# Design review: a minibinder for an anti-anti-sigma factor

The target is an anti-anti-sigma factor from Pseudomonadaceae, possibly one domain of the full protein. Its site is mostly helical, with aliphatic side chains set among serines and charged residues.

Target sequence: MMAASIREGRPGELLLEGVLDHACGSALRARGHELIAGSQASTLLVDCSAVQRSTSVGLSLLLCFLRDAKAAGKSLRVRALSDELRQLAGVSGLSEILELD

Starting binder, 92 residues: MIPPELTVREINIYADLVENDPDSFSKEDLKEFRENLKEFKRAAKAAGIKILGPGRYEVFREGTEESAKAFEKMFKSMKPIRKRLFKEFLEQ

Computed backbone of the complex, before any changes:
């Protein structure tokens, strides 16, 4: 079982990984906030290629990260969102806000 | 016709935001959303879906055409409040 985590690899590149559900959401939100505020980069990318499975919490987290970035004067984009979450983002009207690749 | 699982998942996005950061939203909109969420859960149950928590639900029986339409109608009626919550969230 892959534990959910977020970490900054290259400057401005945040790697989100694991299984995203309500059990890990609070910790991931807090850690992501710290990384976004402390990052030396002003253009941030959240890479979701290592996310194995996610509930709707994944999109809620990404929205929180987007707001954190905006509060810090930074921009944020999302890469490699799964097809399932892309579909949910699309029907929810969130695709443009999250600048999905 | 929107698949029921997608409607439950979309509502849970906003429920998660409200639970995690209620101070980002007006008291009036929080009250309206929470009232509507109760009705959404009742409509889901009538359609054979029990909402168990954030991102979790159970299909415990097949719904009728009538219950499915009522569930979709309830989901669509929540679009204005969802849009207001989203705007409030991003403006903080």
């Amino acid at each position: 079982m892959m534990a959910a985590s977020i970490r900054e690899g290259r400057p401005g590149e945040l790697l989100l990984e694991g299984v995203l559900d309500h059990a890990c959401g609070s910790a991931l939100r807090a850690r992501g906030h710290e990384l976004i505020a402390g990052s030396q980069a002003s253009t941030l990318l959240v890479d979701c290629s290592a996310v194995q499975r996610s509930t709707s919490v994944g999109l809620s987290l990404l929205l929180c990260f987007l707001r954190d970035a905006k509060a810090a004067g930074k921009s944020l984009r999302v890469r490699a969102l799964s097809d399932e979450l892309r579909q949910l983002a699309g029907v929810s009207g969130l695709s443009e806000i999250l600048e999905l690749d | 016709m929107i698949p029921p699982e997608l409607t439950v998942r979309e509502i849970n996005i906003y429920a998660d935001l409200v639970e995690n950061d209620p101070d980002s939203f007006s008291k009036e909109d929080l009250k309206e959303f929470r009232e509507n969420l109760k009705e959404f859960k009742r409509a889901a149950k009538a359609a054979g879906i029990k909402i168990l928590g954030p991102g979790r639900y159970e299909v415990f029986r097949e719904g009728t055409e009538e219950s499915a339409k009522a569930f979709e109608k309830m989901f669509k009626s929540m679009k204005p409040i969802r849009k207001r919550l989203f705007k409030e969230f991003l403006e903080q």

All structures and outcomes here are computed, and none comes from an experiment. Each variant is made from, and compared with, the best design so far, called the incumbent.

## Helix 1 and the adjoining loop

Provided I13Q is present, the binder's hold on the target is predicted to loosen sharply. Binder I13 rests against target L59 and L88 and has a backbone hydrogen bond to target S60. With glutamine, the complex cannot be modelled reliably. A polar amide probably makes a poor neighbour for these leucines.

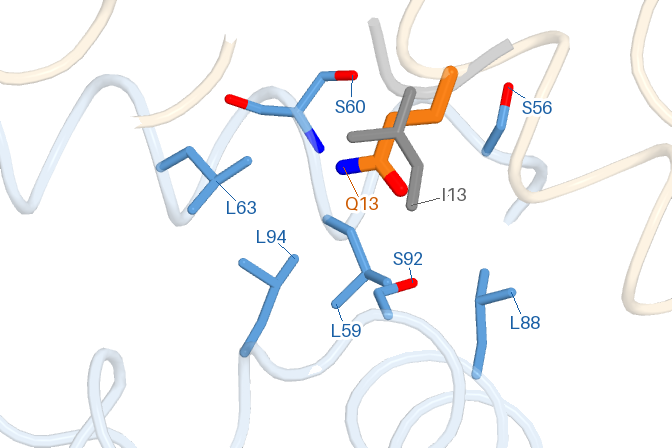
I13Q beside target L59, S60 and L88, with the old side chain gray, the new one orange and target residues blue. In every panel, a dashed line is a polar contact in that particular model; the description keeps to bonds found in a majority of the models.

L6I+L17T leaves the design a weaker binder in the prediction. Binder L6 only grazes target Q87 and L88, while binder L17 leans on target S60. The variant's placement is uncertain. Both new residues are beta-branched and may suit the helix less well, but their effects cannot be separated.

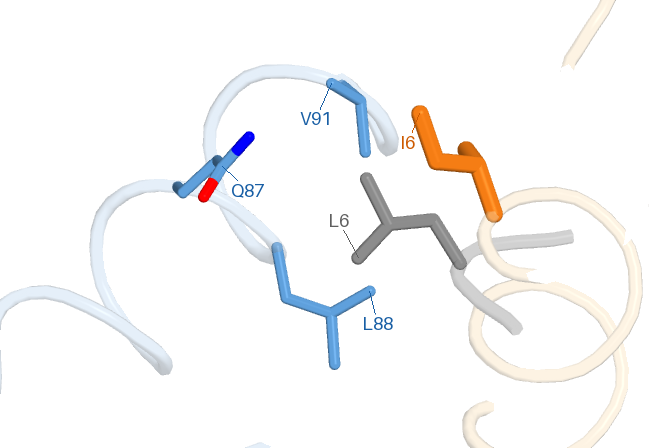
L6I beside target Q87, L88 and V91.

When it comes to I13K+S24Y, predicted binding gets much worse. The edits replace the isoleucine beside target L59 and L88 and the loop serine that hydrogen-bonds to target R67, and no dependable arrangement emerges. Burying a charge among leucines is a plausible cost, though the tyrosine may contribute.

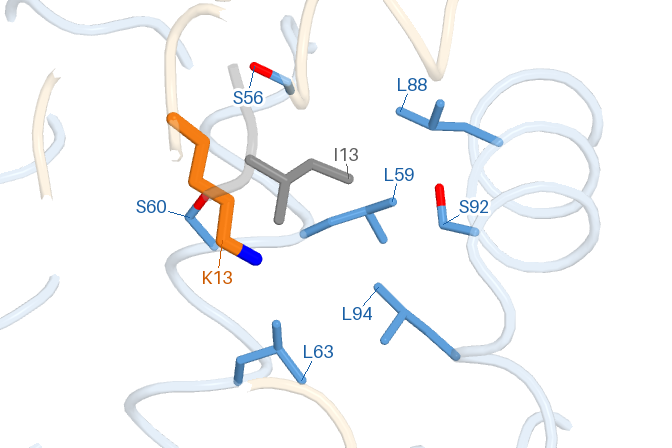
I13K, overlaid on the incumbent's pose, beside target L59, S60 and L88.

E10L is expected to render the binder far less potent at binding than the incumbent. Binder E10 lies against target S92, and the leucine's contacts cannot be established. Leucine may be too broad for this spot, or a poor partner for the serine hydroxyl.

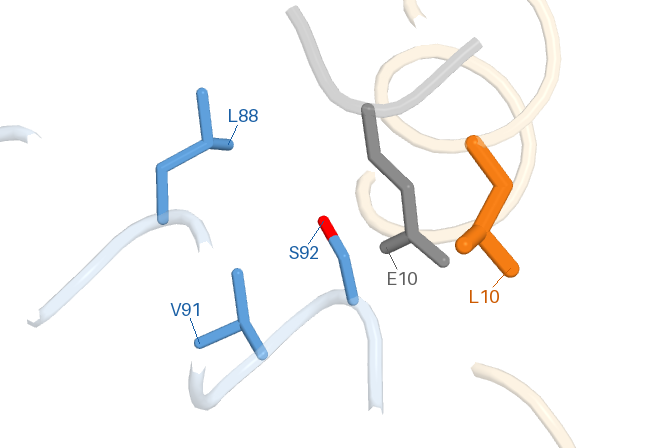
E10L beside target L88, V91 and S92.

If the binder undergoes I13N, its complex is predicted to form far less readily. Where isoleucine meets target L59 and L88, asparagine gives no trustworthy fit. Amides of two lengths fare alike, which suggests that the position needs nonpolar surface.

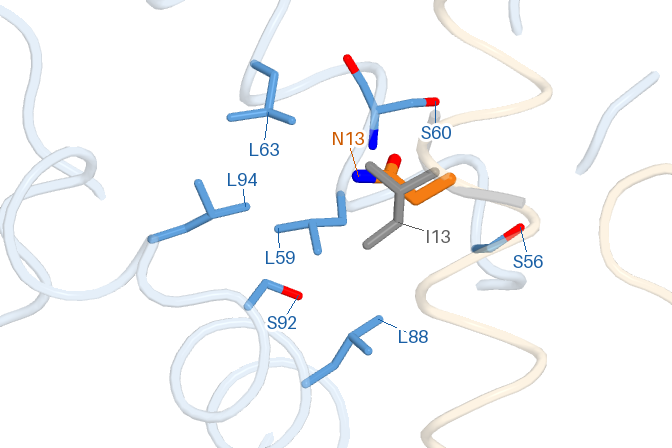
I13N beside target L59, L88 and L94.

With D21W present, the binder's modelled hold loosens. Binder D21 forms salt bridges from its loop to target R29 and R67, while the variant has no well-defined docking. Tryptophan cannot supply that negative charge, which likely accounts for the loss.

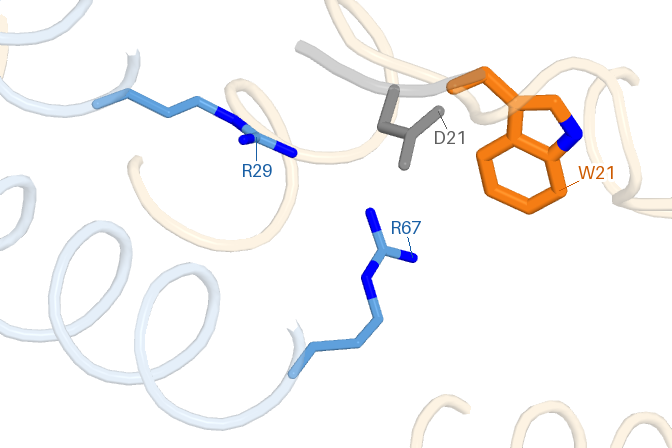
D21W, overlaid on the incumbent's pose, beside target R29 and R67.

D16L leaves the design a stronger predicted binder and becomes the incumbent. Binder D16 touches and hydrogen-bonds to target S60, whereas leucine spreads across target S56, V57 and S60. Elsewhere, binder L6 settles against target L88, binder R9 gains a backbone hydrogen bond to target S56, and binder I13 loses its own to target S60. Covering the valine with a nonpolar side chain seems to outweigh the lost bonds.

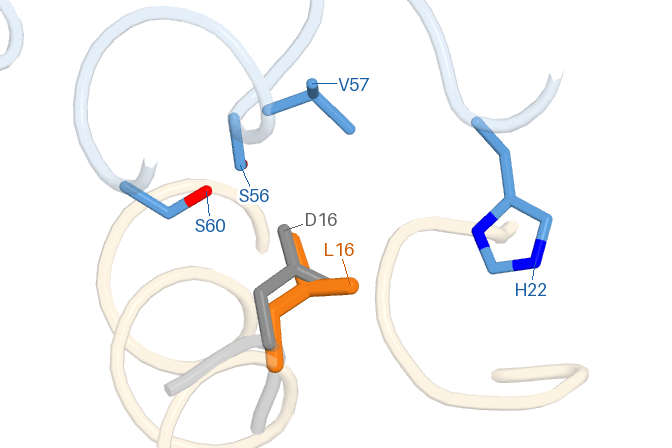
D16L beside target H22, S56, V57 and S60.

## Helix 3 alongside helix 1

With L16Q+F89W, computed binding gets much worse. Binder L16 covers target S56, V57 and S60, and binder F89 lies across target L63, C64 and R67, with a backbone hydrogen bond to that arginine. The variant cannot be placed with confidence. Added polarity at the first position, added bulk at the second, or both could be responsible.

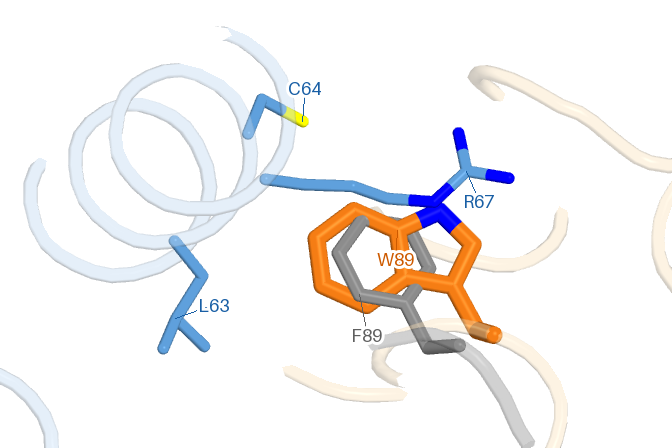
F89W beside target L63, C64 and R67.

F89A is predicted to make the binder far less potent at binding. The edit removes the ring that covers target L63, C64 and R67, and no reliable complex remains. A methyl group is presumably too small to span this patch.

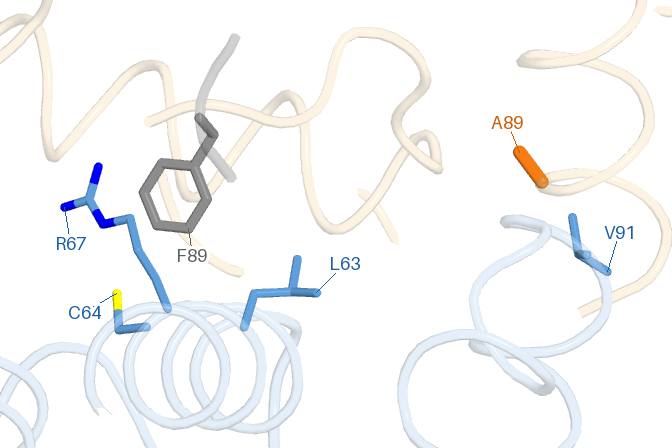
F89A, overlaid on the incumbent's pose, beside target L63, C64, R67 and V91.

If the binder undergoes F86L, its complex is expected to form far more readily, and the edit joins D16L in the incumbent. Leucine touches the same target residues as phenylalanine, L63, L94 and I97, while binder N20 gains contact with target R29. The unchanged partners do not explain so large a gain, though a smaller aliphatic side chain may fit among them with less strain.

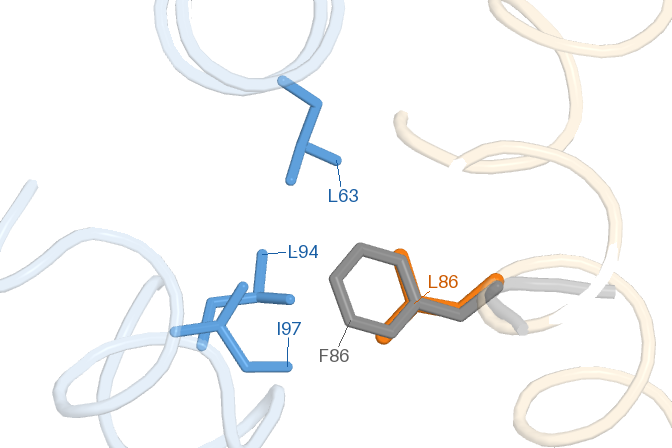
F86L beside target L63, L94 and I97.

Provided L17A is present, the predicted hold loosens greatly. Binder L17 meets target S60, but alanine keeps no lasting contact. Binder I13 also loses target S60, although binder D21 and L90 pick up target R29 and I97, respectively. Leucine's bulk may help seat helix 1.

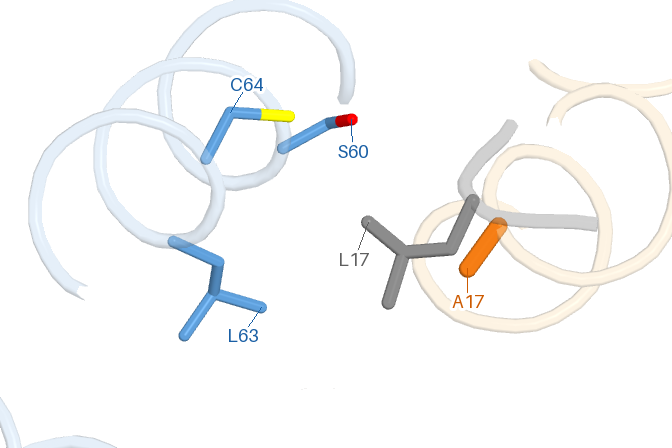
L17A beside target S60, L63 and C64.

F89S leaves the design a much weaker binder by prediction. In place of the ring's contacts with target L63, C64 and R67, serine offers only a backbone hydrogen bond to the arginine. Helix 1 contacts shift too: among other changes, binder L17 reaches target L63 and binder L6 leaves target Q87 and L88. As with alanine, lost nonpolar coverage is the likely cause.

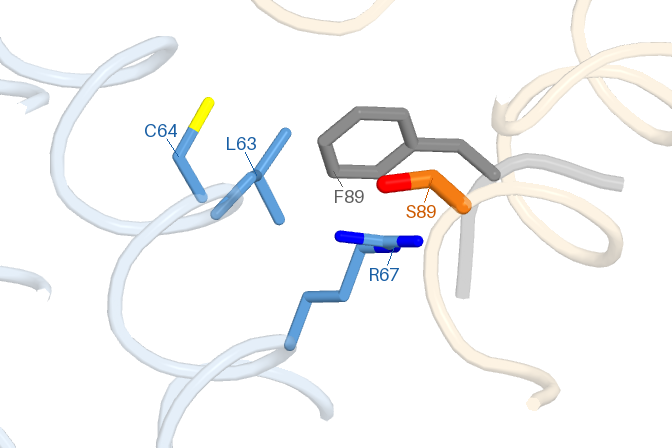
F89S beside target L63, C64 and R67.

As for E10V+F89S, modelled binding gets worse. Binder V10 retains glutamate's contacts with target V91 and S92, while binder S89 again has only its backbone bond. Binder Y14 gains a hydrogen bond to the backbone of target S92. The drop is milder than with F89S alone, suggesting that the compact valine helps in this background.

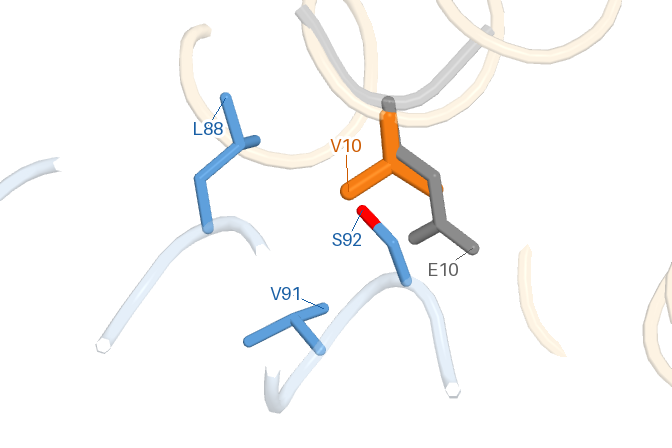
E10V beside target L88, V91 and S92.

L90P is expected to render the binder far less potent at binding than the incumbent. Binder L90 sits against target L66, whereas proline holds no steady contact and the binder docks differently. Proline lacks a backbone amide hydrogen and probably disturbs the end of helix 3, next to binder F89.

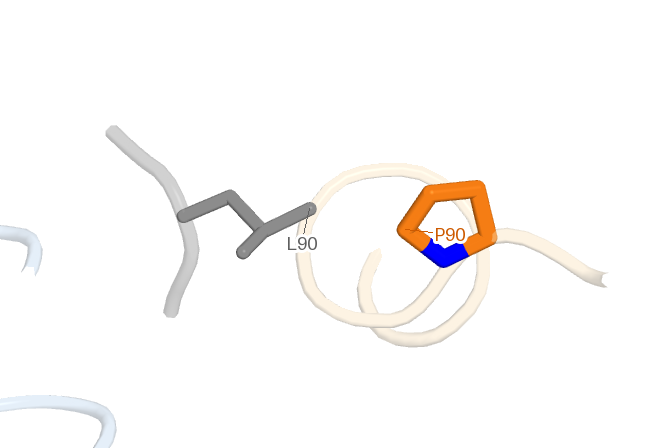
L90P, with the old binder overlaid on the new pose and no target residue near enough to draw.

## The N-terminal part of helix 1 and the periphery

If the binder undergoes L6V+I13L, its complex is predicted to form less readily. Binder position 6 keeps target V91 but loses Q87 and L88. Binder position 13 keeps target L59 and S60, trading S56 and L88 for L63. Withdrawal from target L88 may be the cost, but neither edit is tested alone.

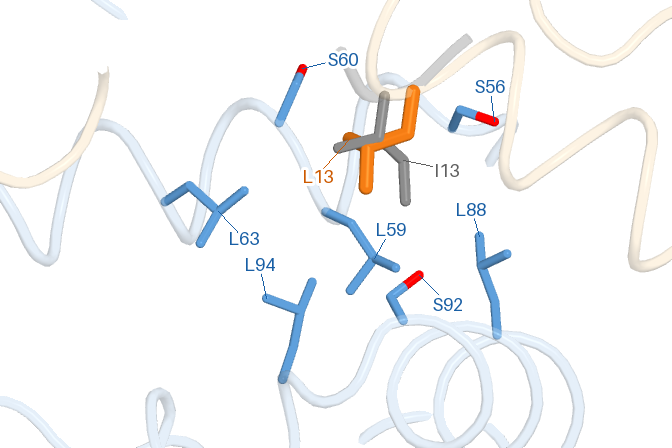
I13L beside target S56, L59, S60, L63 and L88.

With E10S present, the computed hold tightens greatly, and the edit is carried forward. Glutamate rests on target V91 and S92, whereas serine hydrogen-bonds to S92. Binder Y14 bonds to that residue's backbone, binder I13 reaches target L94, and binder L90 meets target R67. A small side chain may let the helix seat more closely, consistent with the leucine and valine variants. Binder L17 loses target S60 here, so that contact alone cannot explain the L17A result.

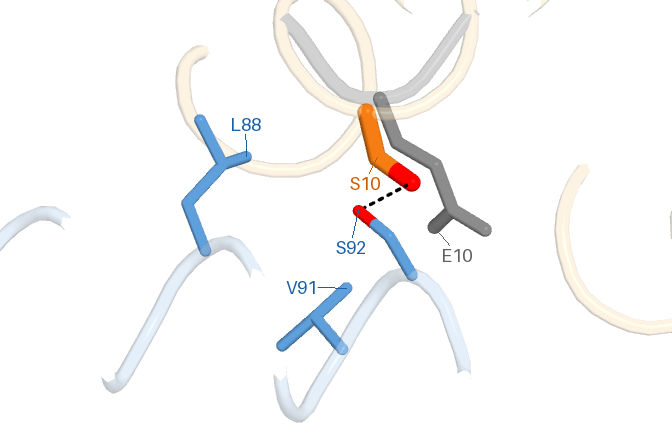
E10S beside target L88, V91 and S92.

T7L+P54G leaves the design a stronger predicted binder, and both edits are kept. Binder position 7 has no persistent target contact before or after. Binder P54 has none either, and glycine merely brushes target H22 and V57. These contacts do not explain the gain, and neither edit can be credited alone.

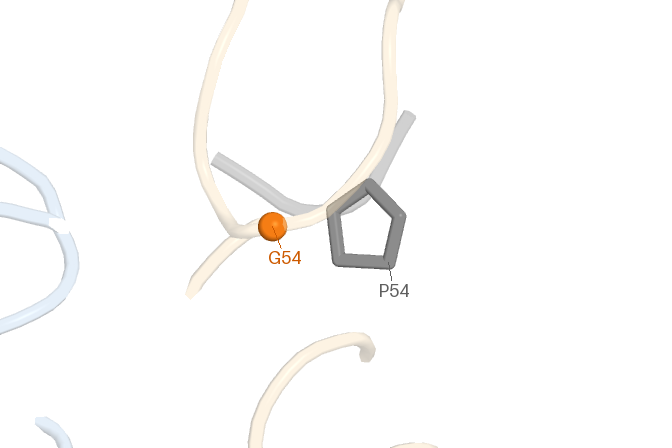
P54G, with no target residue near enough to draw.

## The interface as a whole

The best design overall carries T7L+S10 in its N-terminal region and differs from the start by T7L+E10S+D16L+P54G+F86L. It is predicted to bind far better than the start, with a confidently modelled interface.

Final sequence: MIPPELLVRSINIYALLVENDPDSFSKEDLKEFRENLKEFKRAAKAAGIKILGGGRYEVFREGTEESAKAFEKMFKSMKPIRKRLLKEFLEQ

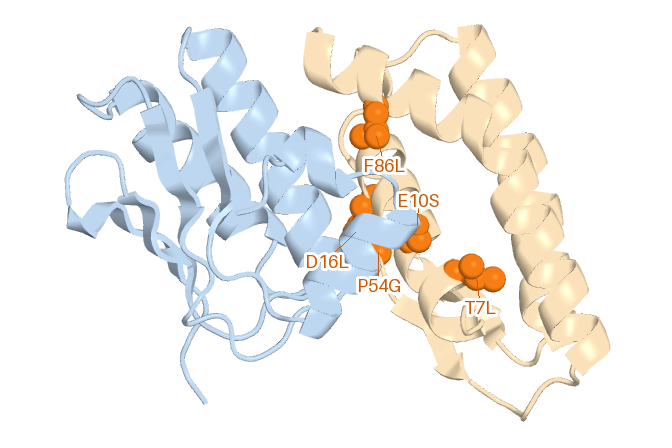
The whole final complex, with the target pale blue, the binder pale orange and side chains that differ from the start as orange spheres.

The predictions favor nonpolar contacts from two binder helices. On helix 1, they favor isoleucine at 13 against target L59, L88 and L94, and leucine at 16 over target S56, V57 and S60. Position 10 does best with a small hydrogen-bonding partner for target S92. Leucines at 6 and 17 are worth keeping, though the evidence for 6 comes only from paired edits.

On helix 3, they favor leucine at 86 against target L63, L94 and I97, phenylalanine at 89 across target L63, C64 and R67, and leucine at 90 beside target L66. In the loop, they favor an acidic residue at 21 facing target R67. The binder changes they disfavor are polar residues at 13, leucine at 10, small side chains at 17 or 89, tryptophan at 21 and proline at 90.